Minibinder designs against a Bacillota phage portal protein

Target, a phage portal protein from Bacillota (possibly a single domain of it): MSFENLSEEQVLQRLLDADSLPERTVRLERMDIPVKIRGLTGKQVFSIRERCTERKERRGQSIERLDEELFNVSLIAASTITPNWGNPQLLDKYNASGAEEVIKRILLAGELSALGDVVLDLSGFNTELEDVKN

Starting binder: GLEEELAGFQEKLAAVLAEKVEFIAQWKIDYKAAKESGDEELAGKLYLRYRSKMRRFKVEIAWLKNEIAEDKVKIANQ

Predicted structure:
Amino acid sequence: MSFENLSEEQVLQRLLDADSLPERTVRLERMDIPVKIRGLTGKQVFSIRERCTERKERRGQSIERLDEELFNVSLIAASTITPNWGNPQLLDKYNASGAEEVIKRILLAGELSALGDVVLDLSGFNTELEDVKN
Amino acid sequence: GLEEELAGFQEKLAAVLAEKVEFIAQWKIDYKAAKESGDEELAGKLYLRYRSKMRRFKVEIAWLKNEIAEDKVKIANQ
């Protein structure tokens, strides 16, 4: 049975079975710790982008600016399975109100960018769809 | 209004696409120069930066296309 001849029901069953997102563990070399990350849906990524965007309208002008550091921090916070960046001991040590503030205070700028890239890659922002061929 | 919002997103999409074209053109120049000089460490760093920037362009373009599609639906339903 060829791939392109899958029935609606067969495709539906595959969608129902795909209830977990891809996961990946990377090593932060400086601290020698594993970081386990789960990919985000498109809705999650767009929602995060919206939260990290400042929008102003002044005299007919629309000004929009993405806060790229906050975007990376938010991606990491939303995607990390382990460690728990919001652990109370971390909040106390870094005098932080939440996971995003901990991430921002623990990680170097290059680490934020690198992990953000891993999150986006795992979330499908590196894959081109292919046409089905004979 | 919605029409102004739509036009704004369309203008932003065009600007991002142009920025992407300019980035790729400059990146190719820089990468070729690094390879010709035998600086493989620099070439490697340039490639990683290229991949990172392409992901970021992809997110931005996808988001703008989504906003444009939503605004067109809203306008059609006025």

All structures and outcomes here are computed predictions, not experimental measurements.

Design 1. R55K/R56S greatly reduces predicted binding relative to the starting binder, which remains the running best. Both arginines sit on the binder's second helix and lie against target L120. R55 forms a salt bridge with target D121, while R56 pairs with target D117 and hydrogen-bonds to N72 and the S113 backbone. The variant has no reliable placement, perhaps because lysine and serine cannot reproduce this polar network.

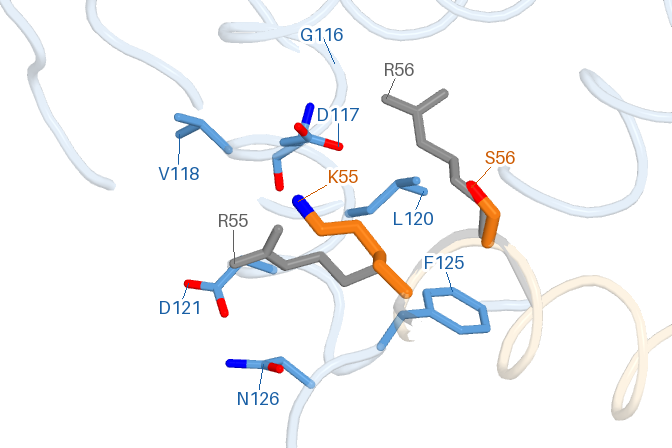
R55K/R56S overlaid on the earlier pose, with old side chains gray, new ones orange, and target residues including D117, L120 and D121 blue. Dashes in these pictures mark polar contacts in a single prediction; the discussion ignores those that don't recur across predictions.

Design 2. With R56K/K58V, predicted affinity falls sharply. In the running best, K58 rests on target F125, hydrogen-bonds to the T127 backbone and pairs with E128. Valine has neither the reach nor the charge for that, and lysine at 56 lacks arginine's branched hydrogen-bonding tip. Either loss could explain why no dependable pose emerges.

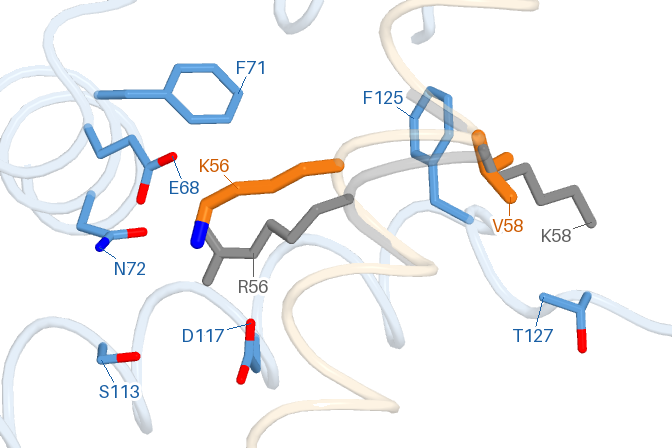
R56K/K58V near target N72, D117, F125 and T127.

Design 3. R56Q/E60M leaves predicted binding much reduced. The replacements remove the charges behind two salt bridges, binder R56 to target D117 and binder E60 to target R49. The complex is too uncertain to show what the neutral side chains do instead.

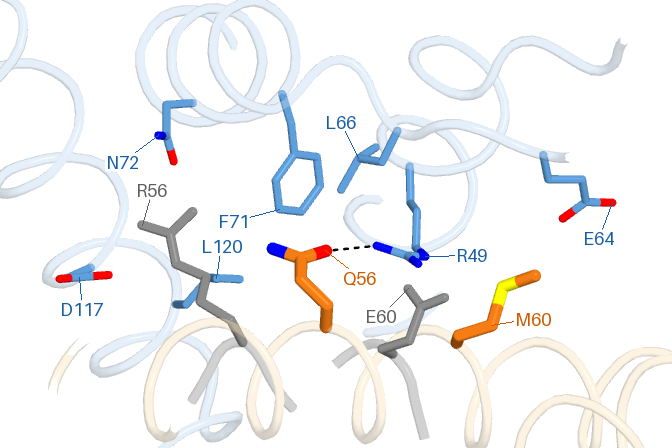
R56Q/E60M with target R49, N72 and D117.

Design 4. F9Q/W63N brings a large fall in predicted affinity. Binder F9, on the first helix, makes no consistent target contact, whereas W63 lies against target F46 and R49. A small, polar asparagine probably cannot cover that surface, though losing F9 might also disturb the binder's fold. The variant's position on the target is unresolved.

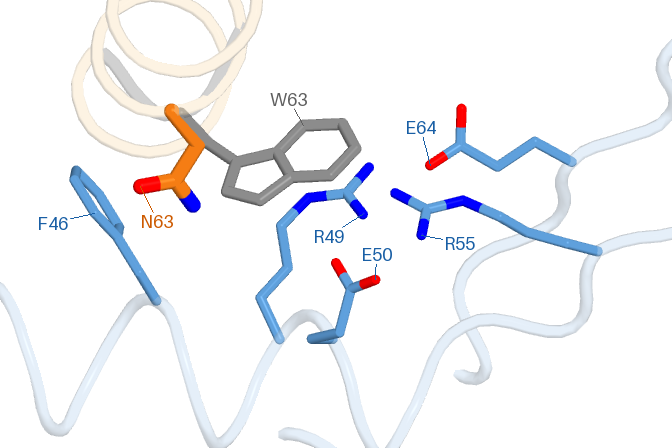
W63N overlaid on the earlier pose, beside target F46, R49 and E50.

Design 5. For R56K/A62S, predicted binding is strongly reduced. Lysine again shortens the side chain that reaches target N72, S113 and D117, and serine adds a hydroxyl where binder A62 meets the nonpolar ring of target F46. No trustworthy pose results, and the cost of A62S alone is unknown.

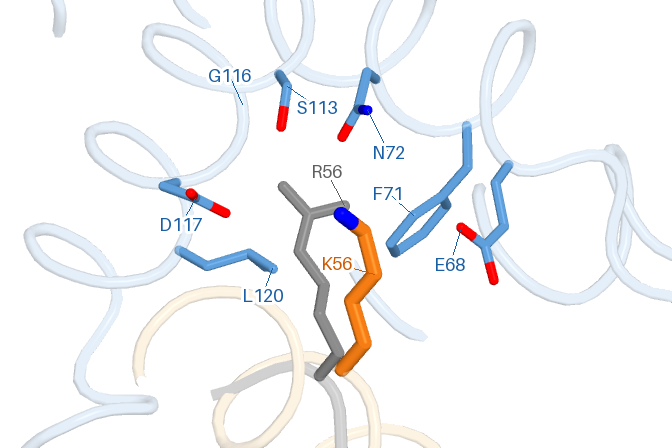
R56K among target N72, S113, D117 and L120.

Design 6. Predicted affinity for S52D/V59Y falls far below that of the running best. Binder S52 hydrogen-bonds to target D117, so aspartate would bring like charges together. Binder V59 fits against target L120 and F125, where tyrosine may be too bulky. Both explanations are inferred from the old contacts, since the new ones cannot be established.

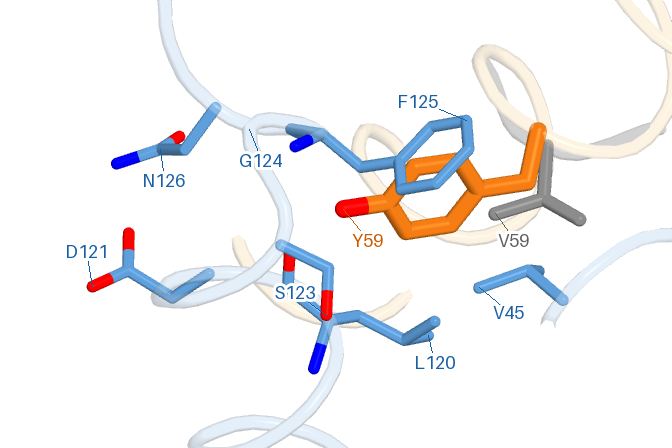
V59Y overlaid on the earlier pose, near target V45, L120 and F125.

Design 7. S52F/K58R reduces predicted binding by a wide margin. Phenylalanine cannot make the hydrogen bond from binder S52 to target D117 and needs much more room. Arginine keeps the charge that pairs binder K58 with target E128, so it looks the milder change, but the two are not separated and the variant docks without certainty.

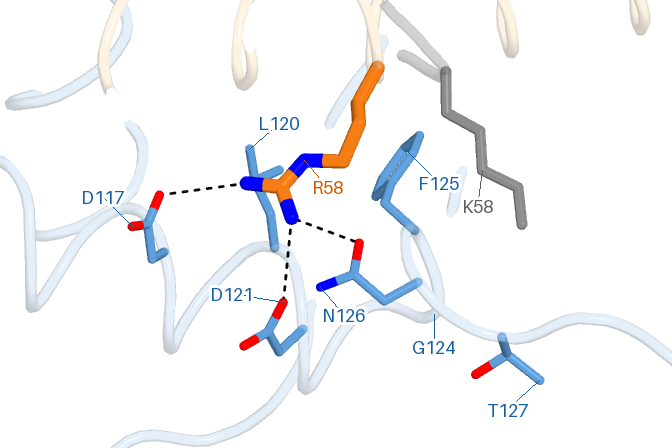
K58R beside target F125, N126 and T127.

Design 8. With R56H/K58W, predicted affinity falls steeply. Two flexible, positive binder side chains become rigid, largely neutral rings, which presumably forfeits the salt bridges to target D117 and E128. No credible arrangement shows the rings making up for that.

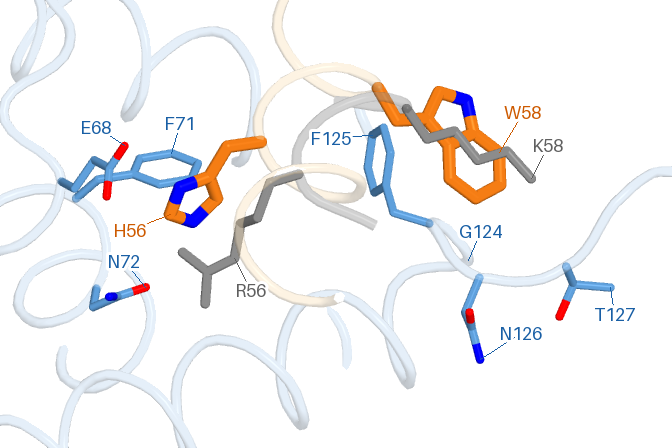
R56H/K58W near target F71, N72, F125 and T127.

Design 9. S52N/R56K greatly reduces predicted binding. Both original binder residues engage target D117, and although the replacements keep their polarity and charge, the variant finds no settled pose. Every design containing R56K has fared badly, which suggests that positive charge alone is not enough at 56.

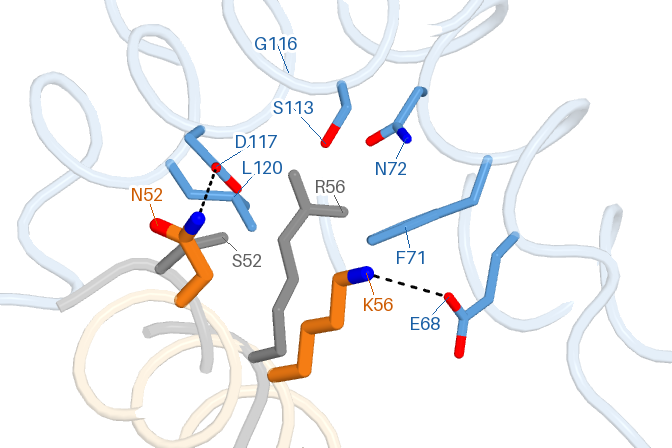
S52N/R56K with target N72, S113 and D117.

Design 10. With F9Y/L17K, predicted binding is improved, and this design becomes the running best. Both positions are on the binder's first helix, and neither holds a steady target contact before or after. The contacts do not explain the gain; an indirect effect of the more polar side chains on the binder's fold is one possibility.

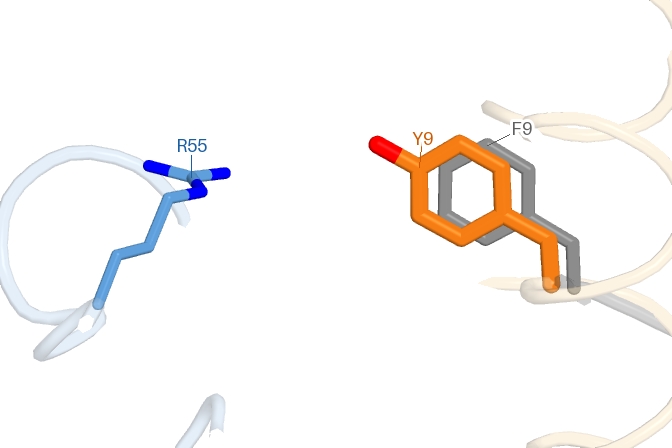
F9Y, with target R55 also drawn.

Design 11. Adding R56Q/E60A to the new running best makes predicted affinity fall heavily. As in design 3, the binder loses charges that pair with target D117 and R49, and its placement becomes uncertain. Alanine and methionine at 60 have each appeared only alongside R56Q, so neither can be judged alone.

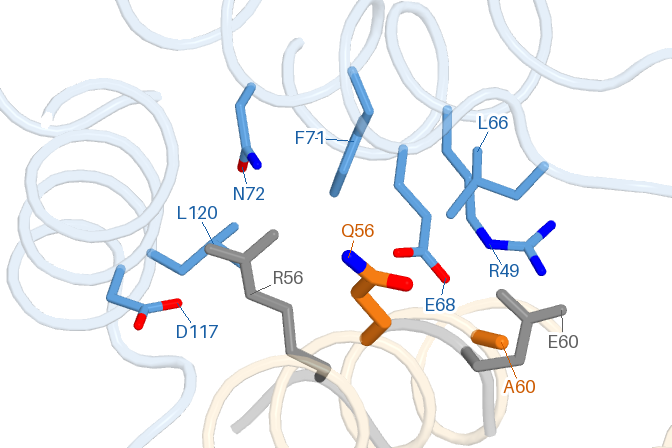
R56Q/E60A near target R49, N72 and D117.

Design 12. R55N/V59W leaves predicted binding severely reduced. In the running best, R55 forms salt bridges with target D117 and D121 and joins V59 in covering target L120 and F125. Asparagine is short and neutral, and tryptophan may crowd the valine's site, as suspected for tyrosine. There is no reliable pose against which to check either idea.

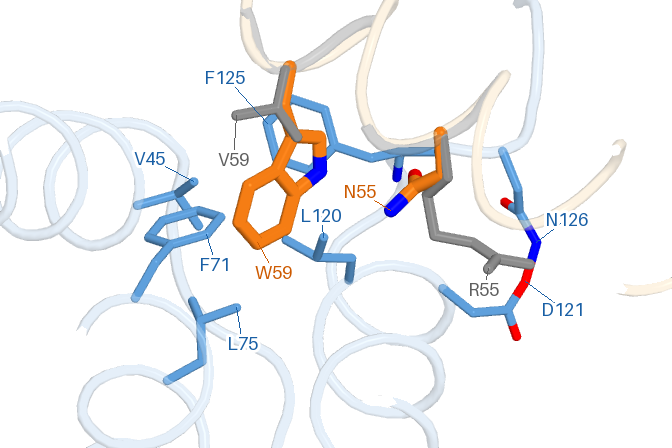
R55N/V59W overlaid on the earlier pose, with target L120, D121 and F125.

Design 13. For S52H/R56N, predicted affinity falls a long way. Histidine is bulkier than the binder serine that bonds to target D117, and asparagine is probably too short to span target N72, S113 and D117 as R56 does. Their new contacts remain undetermined.

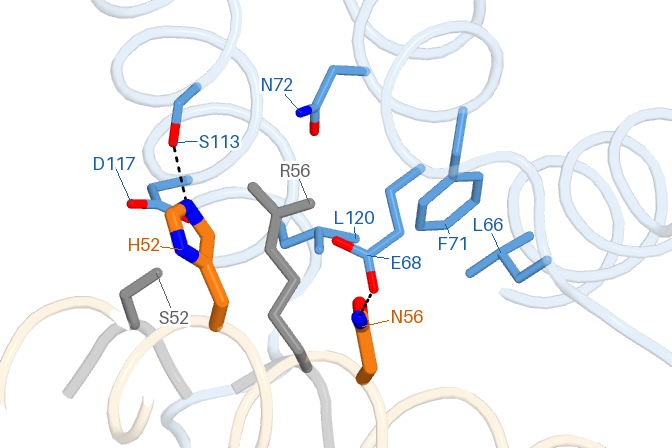
S52H/R56N among target E68, N72, S113 and D117.

Design 14. With G44Y/R56Y, predicted affinity rises, and both replacements join the running best. Binder Y44 only grazes target G110, where glycine had no lasting contact. Y56 gives up the arginine's contacts and lays its ring against target L66. The binder shifts, so that its L48 meets target A109 and its R51 touches and hydrogen-bonds to target S113, while its S52 lets go of target D117 and its R55 of target D121. The new contacts may outweigh those lost, though neither tyrosine can be credited alone. Arginine at 56 is evidently dispensable in this pose.

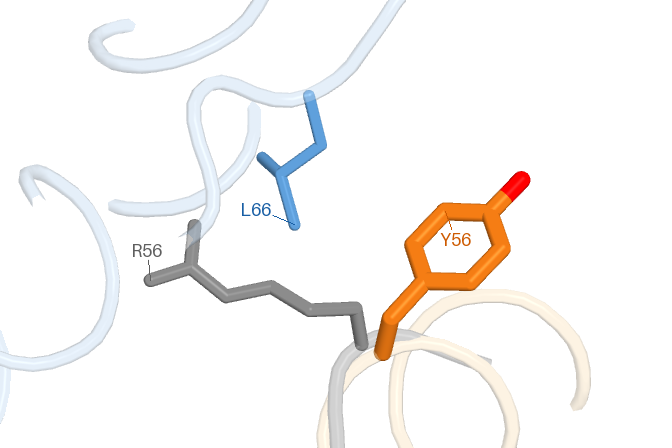
R56Y beside target L66, with the old binder overlaid on the new pose.

Design 15. E11A/V73A leaves predicted binding essentially unchanged, and the running best stands. Binder E11 is on the first helix and V73 near the end of the second. Neither position engages the target before or after, which may be why trimming them to alanine is tolerated.

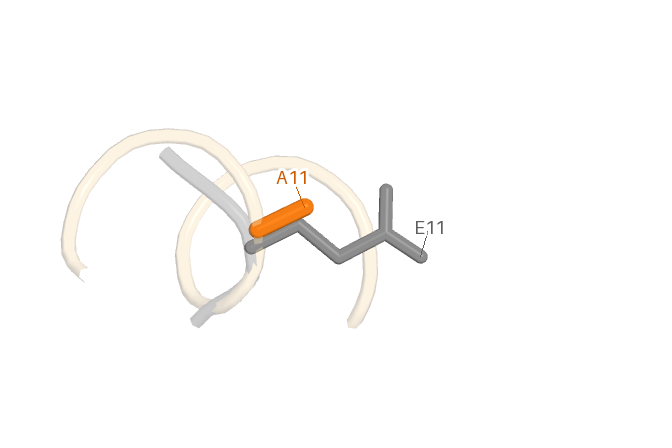
E11A, with no target residue close enough to draw.

Design 16. After Y47K/E67K, predicted affinity is about level, and the pair is not kept. These second-helix positions have no persistent target contact with either the old or the new side chains. Elsewhere, a hydrogen bond from binder R55 to target S113 disappears at little apparent cost.

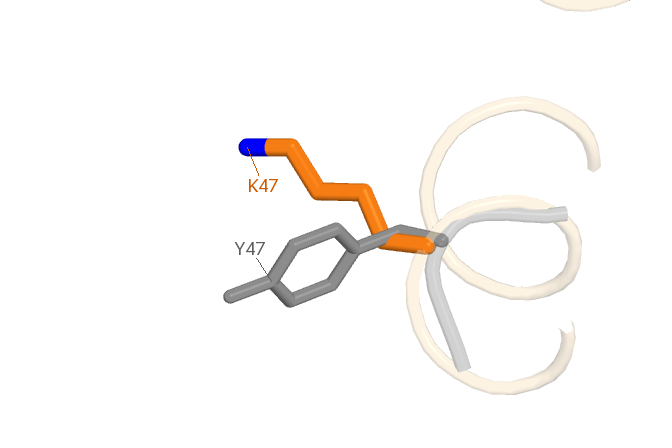
Y47K, with no target residue within drawing range.

Design 17. With Y47K/V73A, predicted binding is roughly unchanged, so the running best is retained. Neither binder position gains or loses a steady target contact. Together with designs 15 and 16, this suggests that both sites have some latitude.

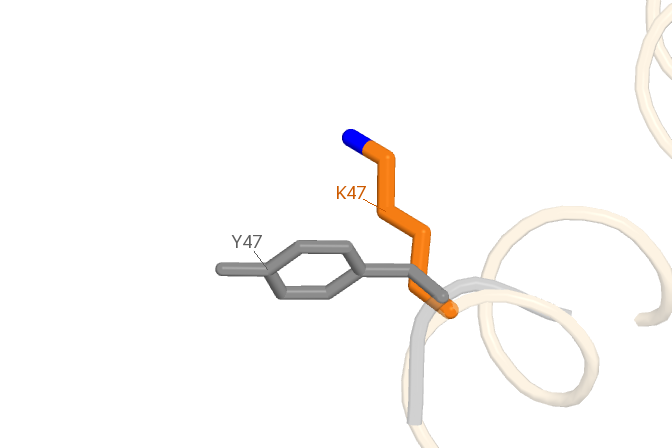
Y47K, shown without any nearby target residue.

Design 18. K53Y/W63Y sharply reduces predicted binding and is not carried forward. Binder Y53 still touches target E68 but cannot form the lysine's salt bridge, and binder S52 also loses its hydrogen bond to E68. Binder Y63 keeps the tryptophan's partners, target F46 and R49, with a smaller ring system. The loss of polar contacts around E68 is a plausible cause, though reduced coverage at 63 may contribute.

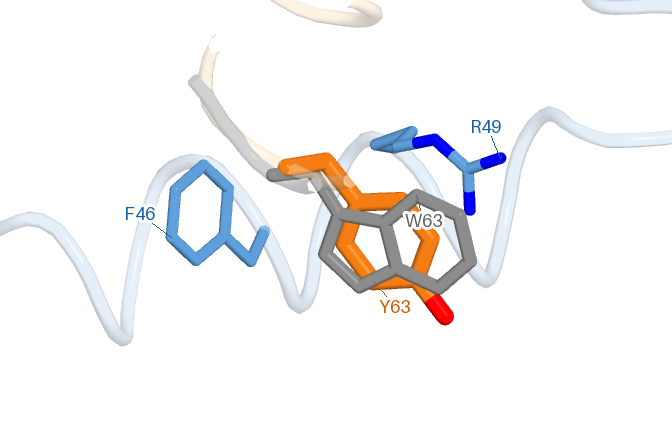
W63Y against target F46 and R49.

The best design overall is design 14, which carries F9Y/L17K/G44Y/R56Y. Its predicted binding is greatly improved over the start, and its interface is modelled with confidence.

Final binder: GLEEELAGYQEKLAAVKAEKVEFIAQWKIDYKAAKESGDEELAYKLYLRYRSKMRYFKVEIAWLKNEIAEDKVKIANQ

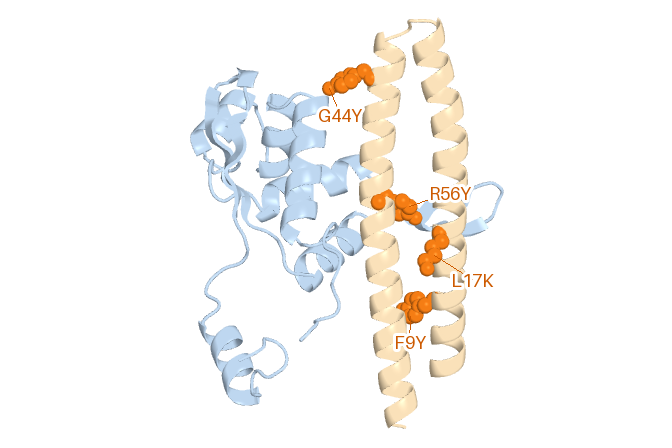
The whole final complex, with the target pale blue, the binder pale orange, and side chains that differ from the start as orange spheres.

The predictions favor a binder that presents one helix combining nonpolar and charged contacts. Compact binder V59 sits among target V45, R49, F71, L120 and F125, and small A62 meets target F46 and F125. The broad ring of binder W63 covers target F46 and R49, with binder N66 also against F46. Further along the interface, aromatic Y56 meets target L66 and aliphatic L48 meets target A109.

On the polar side, the favored binder offers long, positive side chains to the target's acids. Binder R51 and R55 pair with target D117 and hydrogen-bond to S113. Binder R49 and K53 pair with target E68, supported by the small hydroxyl side chain of binder S52. Binder E60 complements target R49, and binder K58 hydrogen-bonds to target N126. The F9Y/L17K pair is also favored, despite making no steady target contact.

The predictions argue against large aromatics at binder position 59, smaller residues at 63, replacing S52, and removing the charges at 53, 55, 58 or 60. At 56, designs with lysine, serine, glutamine, histidine or asparagine all fare badly, while tyrosine, together with G44Y and a shifted pose, is preferred to arginine. Because every design changes two residues, these preferences for single positions remain inferences.